# A nanobody against ThiS, mutation by mutation

Our target was ThiS, a small sulfur carrier protein of thiamine biosynthesis, here from Pseudomonadota.

Target sequence: MANVVCAQRLGDVGPLEPATYRGETVRDVLDAAAVDYPRLKNYVLDDQGRVRKHVAIFVGGSMQPRETVLDTVLGDADDLYIMQALSGG

The site spanned a face of its strands, the neighbouring loops and the C-terminal tail.

Starting nanobody: QVQLQESGGGLVQPGGSLRLSCAASGSSVSLFDPGWYRQAPGKQRELVAAIFTNGIPLYADSVKGRFTISRDNAKNTVYLQMNSLKPEDTAVYYCTAMSPYVDGPYWGQGTQVTVSS

The predicted pose of the binder on its target:
């Protein structure tokens, strides 16, 4: 079980308040959330299923590498926070 | 029209501490996703910390455990407490605000932080 929260800028994409979903990995939780928020996966993932460069995902308050985050195993009460990344500016 | 003004930068020795402030005017900081970015010479601007409207702080992995972002809505100010500073933290630090109600992020003018022996 993990909470999914999107930054305020992403309010038309995903949940602005913590929403709880079942899943073992970040990928599983995102799949579950996408049922309620159908635009979420298209924002987060490219057409190859990889996390887009302009997306930052945080697990337990720490930003995760985009290349590995989808397979990260979630512990009890872990939170996923999703925001737009402005790096490279 | 949101204006952001950073302060609190300076020269500090390794292991030292600084507290940055970002005073917002023109709108309440509670209506934005405030954050801190930094840019060292010749490098890309990078995220340091952000805070969501629900109050949850988020950090770049390189600063987690050393830096603390916070918000004081009554003073319309965002803070970055930087402890255990390292030379690699040397950069210009920028306060940002992001909101669905504006075309792009607002940036302050920046405050220099230099960590050197």
């Amino acid at each position: 079980m993990a909470n999914v929260v999107c930054a305020q800028r992403l309010g038309d994409v995903g949940p602005l308040e913590p929403a709880t979903y079942r899943g073992e990995t970040v990928r599983d939780v995102l799949d579950a959330a996408a049922v309620d928020y159908p635009r979420l996966k298209n924002y987060v993932l490219d057409d190859q299923g990889r996390v887009r460069k302009h997306v930052a995902i945080f697990v337990g308050g720490s930003m995760q590498p985009r290349e590995t985050v989808l397979d990260t195993v979630l512990g009890d009460a872990d939170d996923l926070y999703i925001m737009q990344a402005l790096s490279g500016g | 029209q949101v204006q952001l003004q950073e302060s609190g930068g300076g020269l500090v020795q390794p292991g030292g501490s600084l507290r940055l402030s970002c005073a917002a005017s023109g709108s309440s900081v509670s209506l934005f996703d405030p954050g801190w970015y930094r840019q060292a010479p010749g490098k890309q601007r990078e995220l340091v910390a952000a805070i969501f409207t629900n109050g949850i702080p988020l950090y770049a992995d390189s600063v987690k455990g050393r830096f603390t972002i916070s918000r004081d809505n009554a003073k319309n100010t965002v803070y970055l407490q930087m402890n255990s500073l390292k030379p690699e933290d040397t950069a210009v630090y920028y306060c940002t605000a992001m909101s669905p109600y504006v075309d792009g992020p607002y940036w302050g003018q920046g405050t220099q932080v230099t960590v050197s022996s």

Numbering runs sequentially along each chain, without an antibody scheme. Every structure and binding effect here was a model's informed guess, and none was measured. Each design was built on the best so far, the current lead, and compared with it.

## 1. Tyr59Asp

Following Tyr59Asp in CDR2, the complex showed impaired predicted binding. The binder's Tyr59 had formed backbone hydrogen bonds with target Gly61 and Met63, but the mutant could not be placed reliably. Aspartate could make the same bonds, so perhaps the ring had supported the local backbone shape. The starting nanobody remained the current lead.

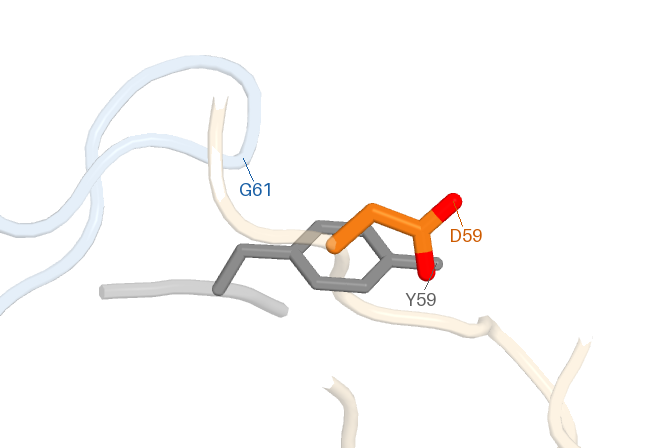
Tyr59Asp near target Gly61, with the old side chain gray, the new one orange and target residues blue. Each close-up shows one of several predicted models, with close polar atoms joined by dashes; the text goes by what most predictions agree on, which may be fewer bonds.

## 2. Met98Glu

Met98Glu in CDR3 strengthened predicted binding. Methionine had rested against target Arg9 and Leu86, whereas glutamate kept only Arg9 and added a salt bridge to it. The charge pairing presumably outweighed the losses, which included a hydrogen bond from binder Asp33 to that arginine's backbone. This became the current lead.

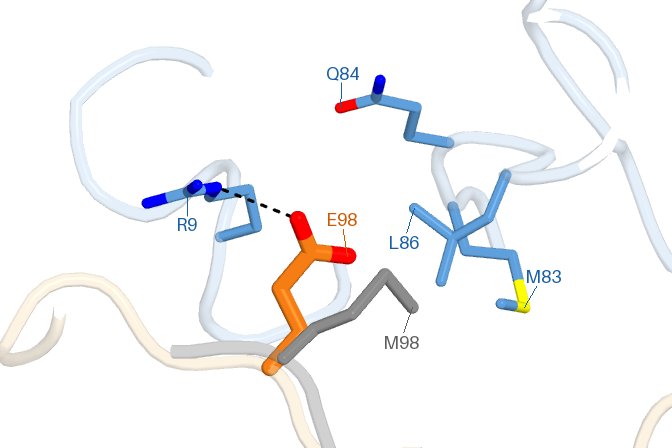
Met98Glu with target Arg9, Met83, Gln84 and Leu86.

## 3. Ile56Val and Pro57Ala

According to the model, Ile56Val with Pro57Ala likely enhanced binding. In CDR2, valine preserved isoleucine's contact with target Tyr81, and alanine grazed target Gly61 where proline had made no lasting contact. Removing proline may have relaxed the backbone, but neither mutation could be credited alone. Both were carried forward.

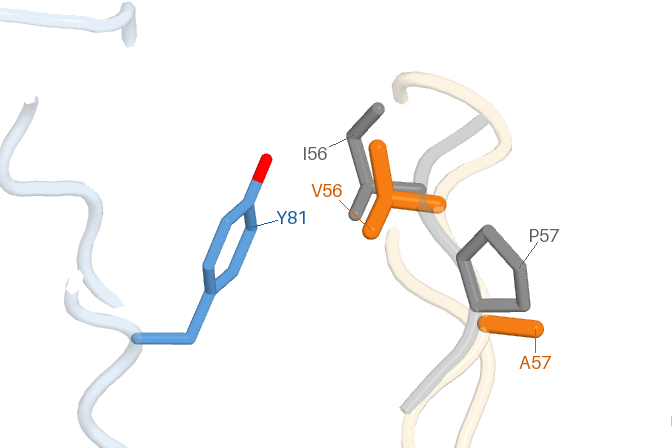
Ile56Val and Pro57Ala with target Tyr81.

## 4. Pro100Ser

With Pro100Ser in place, the target was expected to be held about equally tightly. This CDR3 proline had leaned on target Gln8, while serine only brushed Gln8 and Arg9, suggesting that the proline contact mattered little. The current lead stayed.

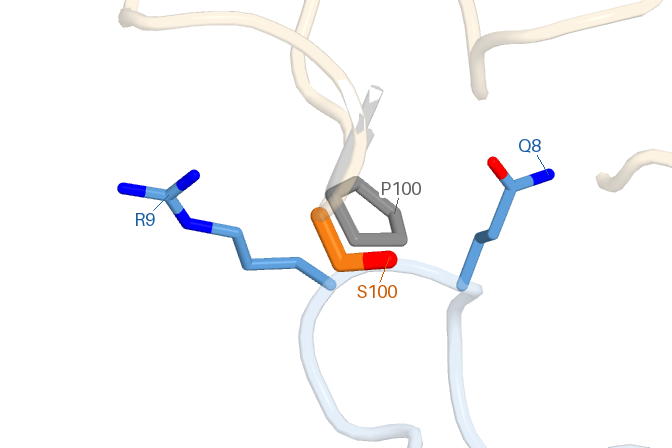
Pro100Ser with target Gln8 and Arg9.

## 5. Phe52Asp, Leu58Ser, Tyr101Phe and Gly104Ala

Following Phe52Asp, Leu58Ser, Tyr101Phe and Gly104Ala, predicted binding was severely impaired, with no dependable pose. In CDR2, Phe52 had covered target Val5, Cys6, Ala7, Tyr81 and Met83, and Leu58 had met target Phe58, Gly61 and Tyr81. Small polar replacements probably suited this greasy patch poorly, though the two peripheral CDR3 mutations could have contributed. None was kept.

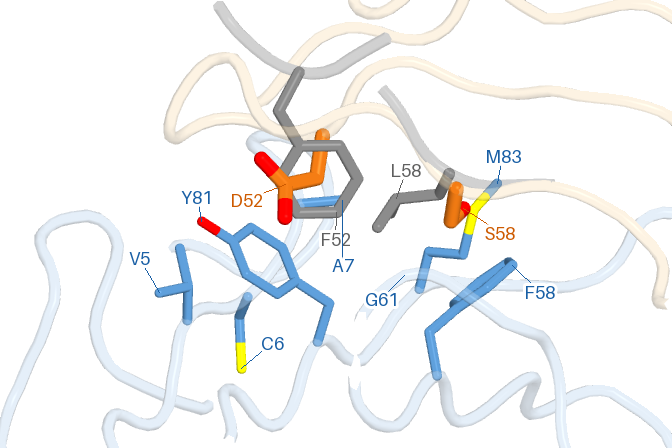
Phe52Asp and Leu58Ser, laid onto the earlier pose, with target Val5, Ala7, Phe58, Tyr81 and Met83.

## 6. Phe32Ile, Asp33Trp, Glu98Arg and Gly104Ser

Together, Phe32Ile, Asp33Trp, Glu98Arg and Gly104Ser greatly weakened predicted binding, and no credible complex emerged. In CDR1, Asp33 had hydrogen-bonded to the backbone of target Gln8, a role ill suited to bulky tryptophan. Arginine at binder position 98 also turned an attraction to target Arg9 into a likely repulsion. The other two positions had made only glancing contacts, and the set was dropped.

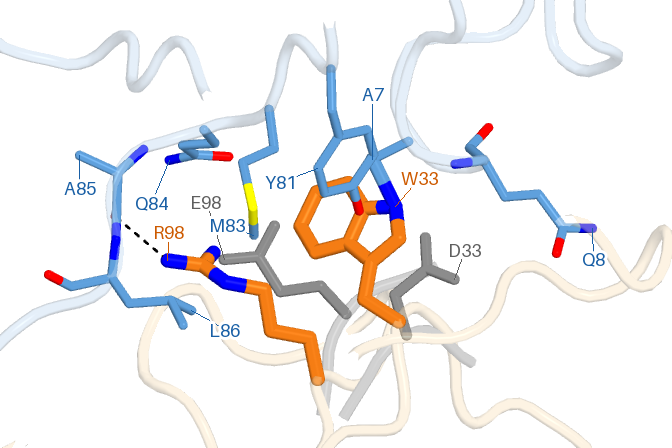
Glu98Arg and Asp33Trp with target Ala7, Gln8, Met83, Gln84 and Leu86.

## 7. Phe32Tyr, Leu58Glu, Pro100Ser and Tyr101Lys

By the model's account, Phe32Tyr, Leu58Glu, Pro100Ser and Tyr101Lys likely enhanced binding. Binder Tyr101 had only skimmed target Gln8, but lysine lay along target Arg9 and formed a salt bridge with target Asp12. Binder Glu58 kept leucine's contacts with target Phe58, Gly61 and Tyr81, perhaps through its carbon stem, while Tyr32 and Ser100 stayed marginal.

Elsewhere, framework Gln44 and Arg45 engaged Gly88 in the target's tail, and binder Phe52 traded target Val5 for Phe58. Hydrogen bonds to the backbone of target Gly60 and Gly61 were lost. The salt bridge was a plausible but unisolated cause of the gain, and all four mutations entered the current lead.

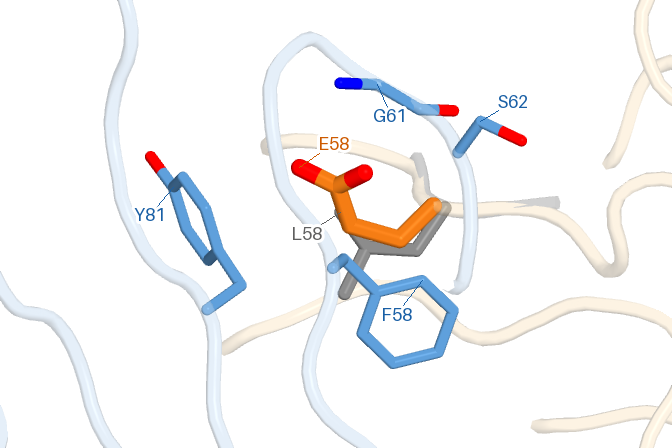
Leu58Glu with target Phe58, Gly61, Ser62 and Tyr81.

## 8. Phe52Leu and Thr53Ser

With Phe52Leu and Thr53Ser in place, the target was expected to be held far more weakly, in no well-defined orientation. Binder Phe52 had spanned target Cys6, Ala7, Phe58, Tyr81, Ile82 and Met83, while its neighbour Thr53 had just reached target Gln8. Both replacements were smaller, but this design could not separate their effects. Neither was retained.

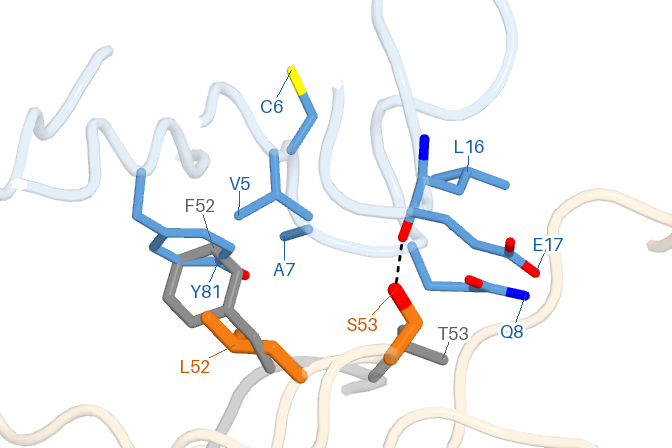
Phe52Leu and Thr53Ser with target Val5, Cys6, Ala7, Gln8 and Tyr81.

## 9. Phe52Arg and Ser100Trp

Following Phe52Arg and Ser100Trp, modelled binding fell sharply and the pose became uncertain. Arginine brought a charge to the hydrophobic patch that the binder's ring had covered. Tryptophan may also have crowded target Gln8 and Arg9, which serine had merely brushed. The current lead stood.

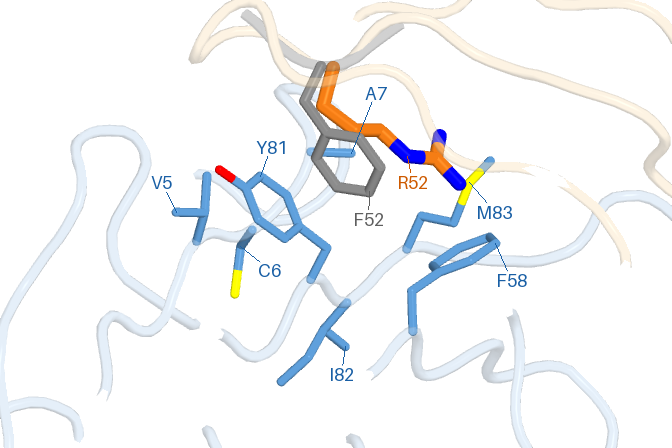
Phe52Arg, laid onto the earlier pose, with target Cys6, Ala7, Phe58, Tyr81, Ile82 and Met83.

## 10. Thr53Ser, Lys101Arg, Gly104Val and Pro105Leu

Thr53Ser, Lys101Arg, Gly104Val and Pro105Leu greatly weakened predicted binding. Despite keeping the charge, binder Arg101 lost lysine's contacts with target Arg9 and Asp12. Binder Leu105 kept proline's contact with target Arg9 but not Leu86, and Ser53 and Val104 touched the target only lightly.

Binder Glu98 gained hydrogen bonds to the backbone of target Gln8 and Arg9, but CDR1 lost its bonds to Gln8, and binder Arg45 released target Gly88. With the blame unresolved, all four were discarded.

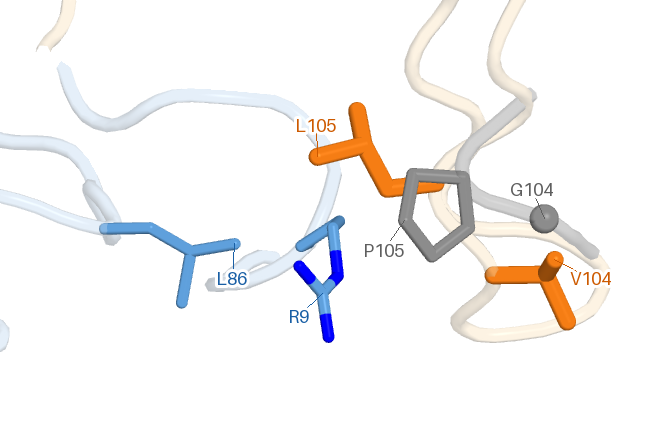
Pro105Leu and Gly104Val with target Arg9 and Leu86.

## 11. Gly104Glu

The model indicated that Gly104Glu in CDR3 likely diminished binding. Glycine had grazed target Arg9, yet glutamate found no stable partner. Binder Glu98 gained a hydrogen bond to target Gln84 but left Leu86, and binder Tyr59 lost its backbone bond to target Met63. The loop may have needed glycine's flexibility, and glycine stayed.

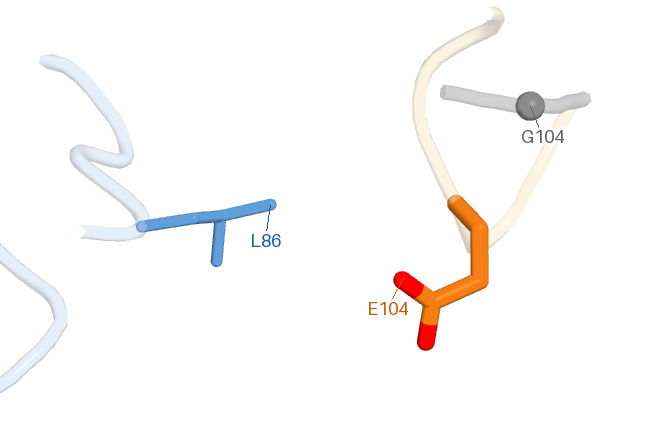
Gly104Glu near target Leu86, with the old binder laid onto the new pose.

## 12. Asp33Tyr, Asn54Asp, Val56Arg and Tyr59Leu

With Asp33Tyr, Asn54Asp, Val56Arg and Tyr59Leu in place, the predicted hold was far weaker, without a trustworthy pose. Binder Asp33 had bonded to both the backbone and side chain of target Gln8. Binder Asn54 had hydrogen-bonded to target Tyr81, Val56 had rested on that ring, and Tyr59 had paired with the backbone of target Met63. Any of these disturbances could have mattered, and none was carried forward.

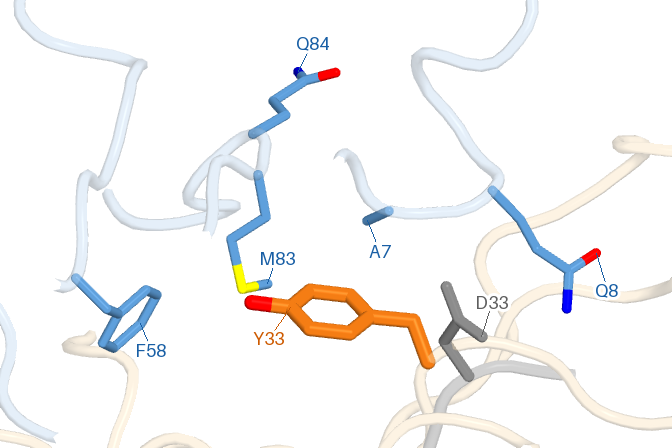
Asp33Tyr, laid onto the earlier pose, with target Ala7, Gln8, Phe58, Met83 and Gln84.

## 13. Phe52Leu

Following Phe52Leu alone, predicted binding was severely impaired, with no reliable placement. This mutation was therefore enough to account for design 8. Hydrophobicity alone apparently did not suffice: the patch around target Phe58, Tyr81 and Met83 seemed to need a broad, flat ring. Phenylalanine stayed.

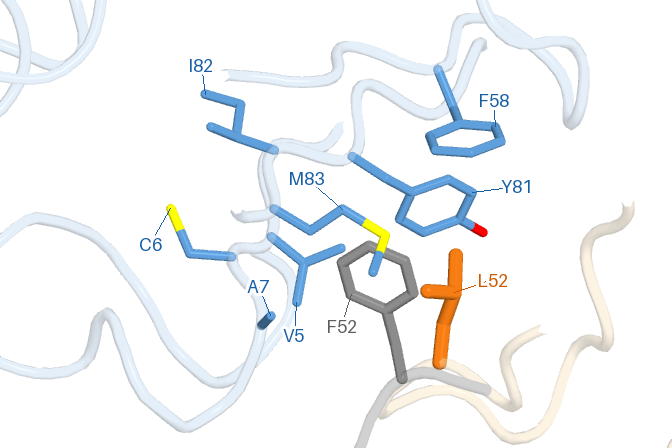
Phe52Leu with target Cys6, Ala7, Phe58, Tyr81, Ile82 and Met83.

## 14. Ala50Gln and Thr53Tyr

Ala50Gln with Thr53Tyr greatly weakened predicted binding and left the pose unresolved. In CDR2, Ala50 had sat against target Met83 and Thr53 at the edge of target Gln8. Both replacements were larger, so crowding was a reasonable guess. The current lead was unchanged.

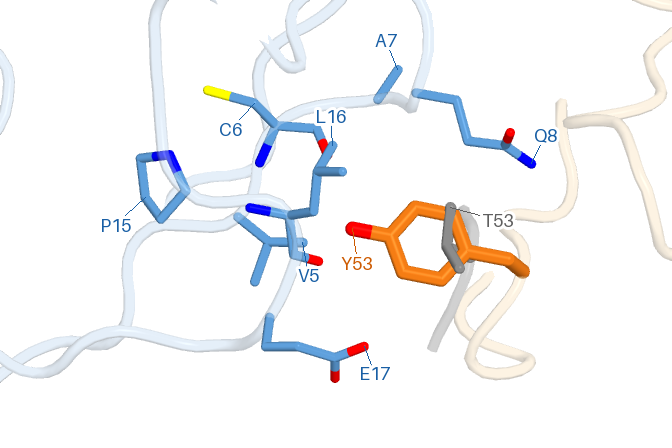
Thr53Tyr, laid onto the earlier pose, with target Ala7, Gln8, Pro15, Leu16 and Glu17.

## 15. Asp33Ser and Ser99Asn

In the model, Asp33Ser with Ser99Asn likely diminished binding greatly, yielding no convincing complex. Both original residues had hydrogen-bonded to target Gln8, and Ser99 in CDR3 had also paired with the backbone of target Arg9. The replacements were still polar, so exact reach may have mattered. Both were set aside.

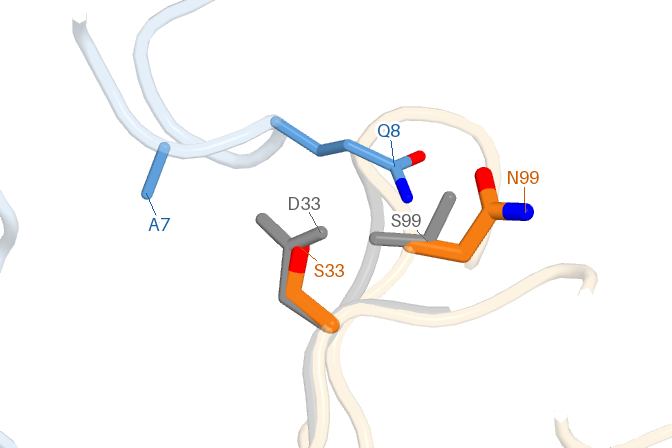
Asp33Ser and Ser99Asn, laid onto the earlier pose, with target Ala7 and Gln8.

## 16. Phe52Leu, Thr53Ser, Asn54Ser and Ser99Thr

With Phe52Leu, Thr53Ser, Asn54Ser and Ser99Thr in place, the target was expected to be held far more weakly, and the pose was indeterminate. Hydrogen bonds to target Tyr81 and Gln8 were at stake, but Phe52Leu had already done such damage alone. We learned little about the other mutations and kept the current lead.

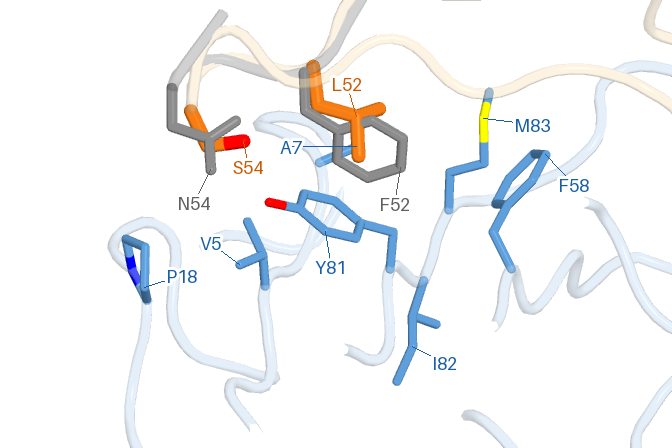
Phe52Leu and Asn54Ser, laid onto the earlier pose, with target Phe58, Tyr81, Ile82 and Met83.

## 17. Thr53Ser

Following Thr53Ser alone, predicted binding dropped steeply. Like threonine, serine only grazed target Gln8, now brushing Leu16 too, so local contacts did not explain the drop. Binder Glu98 regained a salt bridge with target Arg9, but binder Leu31, Arg45 and Ser99 lost backbone bonds to target Gln8, Gly88 and Arg9, respectively.

Threonine's methyl group perhaps helped set the loop's shape, and its loss could also have accounted for design 10. Threonine stayed.

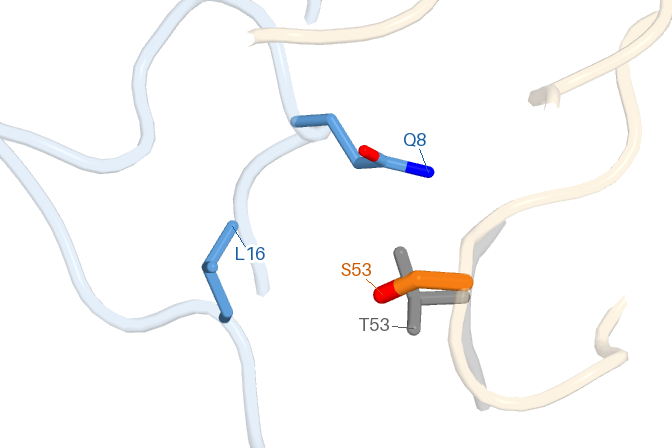
Thr53Ser with target Gln8 and Leu16.

## 18. Asn54Met, Ser99Thr, Lys101Asp and Pro105Trp

Asn54Met, Ser99Thr, Lys101Asp and Pro105Trp greatly weakened predicted binding, leaving no secure pose. Aspartate put a like charge where lysine had paired with target Asp12, and methionine was poorly suited to asparagine's hydrogen bond with target Tyr81. Threonine and tryptophan added bulk near target Gln8, Arg9 and Leu86. No single cause was isolated, and the set was rejected.

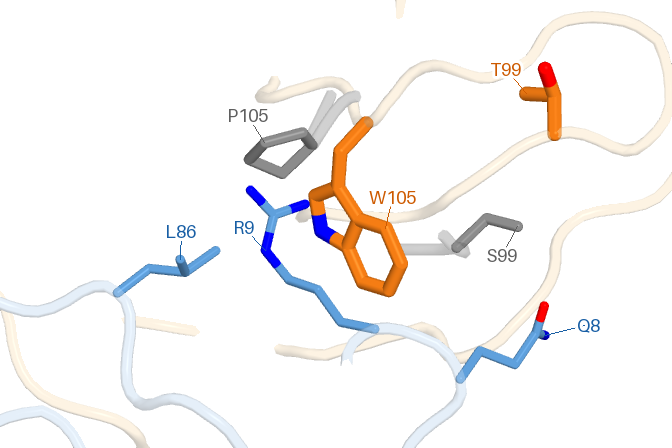
Pro105Trp and Ser99Thr, laid onto the earlier pose, with target Gln8, Arg9 and Leu86.

## What ThiS wanted from a binder

Design 7 was the best overall, carrying Phe32Tyr, Ile56Val, Pro57Ala, Leu58Glu, Met98Glu, Pro100Ser and Tyr101Lys. Its predicted binding far exceeded that of the start, although its interface was modelled with only moderate confidence.

Final nanobody: QVQLQESGGGLVQPGGSLRLSCAASGSSVSLYDPGWYRQAPGKQRELVAAIFTNGVAEYADSVKGRFTISRDNAKNTVYLQMNSLKPEDTAVYYCTAESSKVDGPYWGQGTQVTVSS

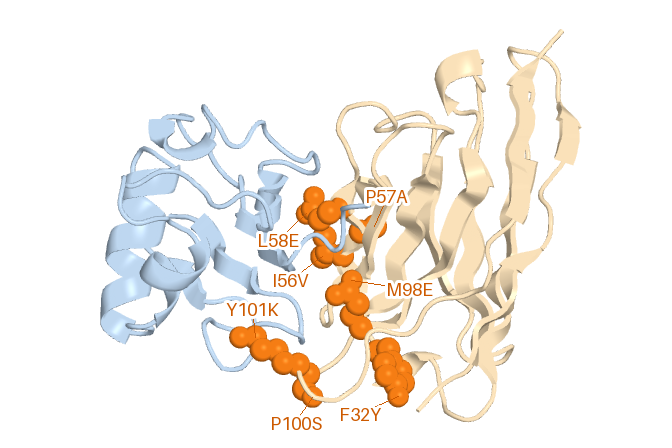
The final complex, with the target pale blue, the binder pale orange and side chains that differ from the start as orange spheres.

On the target's strand face, the predictions favored an aromatic ring at binder position 52, with Thr53 beside it. Small Ala50 and Val56 fitted against target Met83 and Tyr81, binder Asn54 supplied a hydrogen bond, and Tyr59 paired with the target's backbone.

At the target's Gln8 to Asp12 loop, they favored short hydrogen-bonding side chains, binder Asp33 and Ser99, with lysine at 101 facing target Asp12. Glutamate was preferred to methionine at binder position 98, although its salt bridge was absent from the final model. Along the tail, binder Tyr37, Pro105 and Trp107 offered nonpolar surfaces to target Leu86, while Arg45 bonded to the tail's backbone.

The clearest things to avoid, each tested alone, were Phe52Leu, Thr53Ser, Tyr59Asp and Gly104Glu. Less certainly, the predictions disfavored charge at binder position 52, replacing Asp33, and reversing the charges at 98 and 101.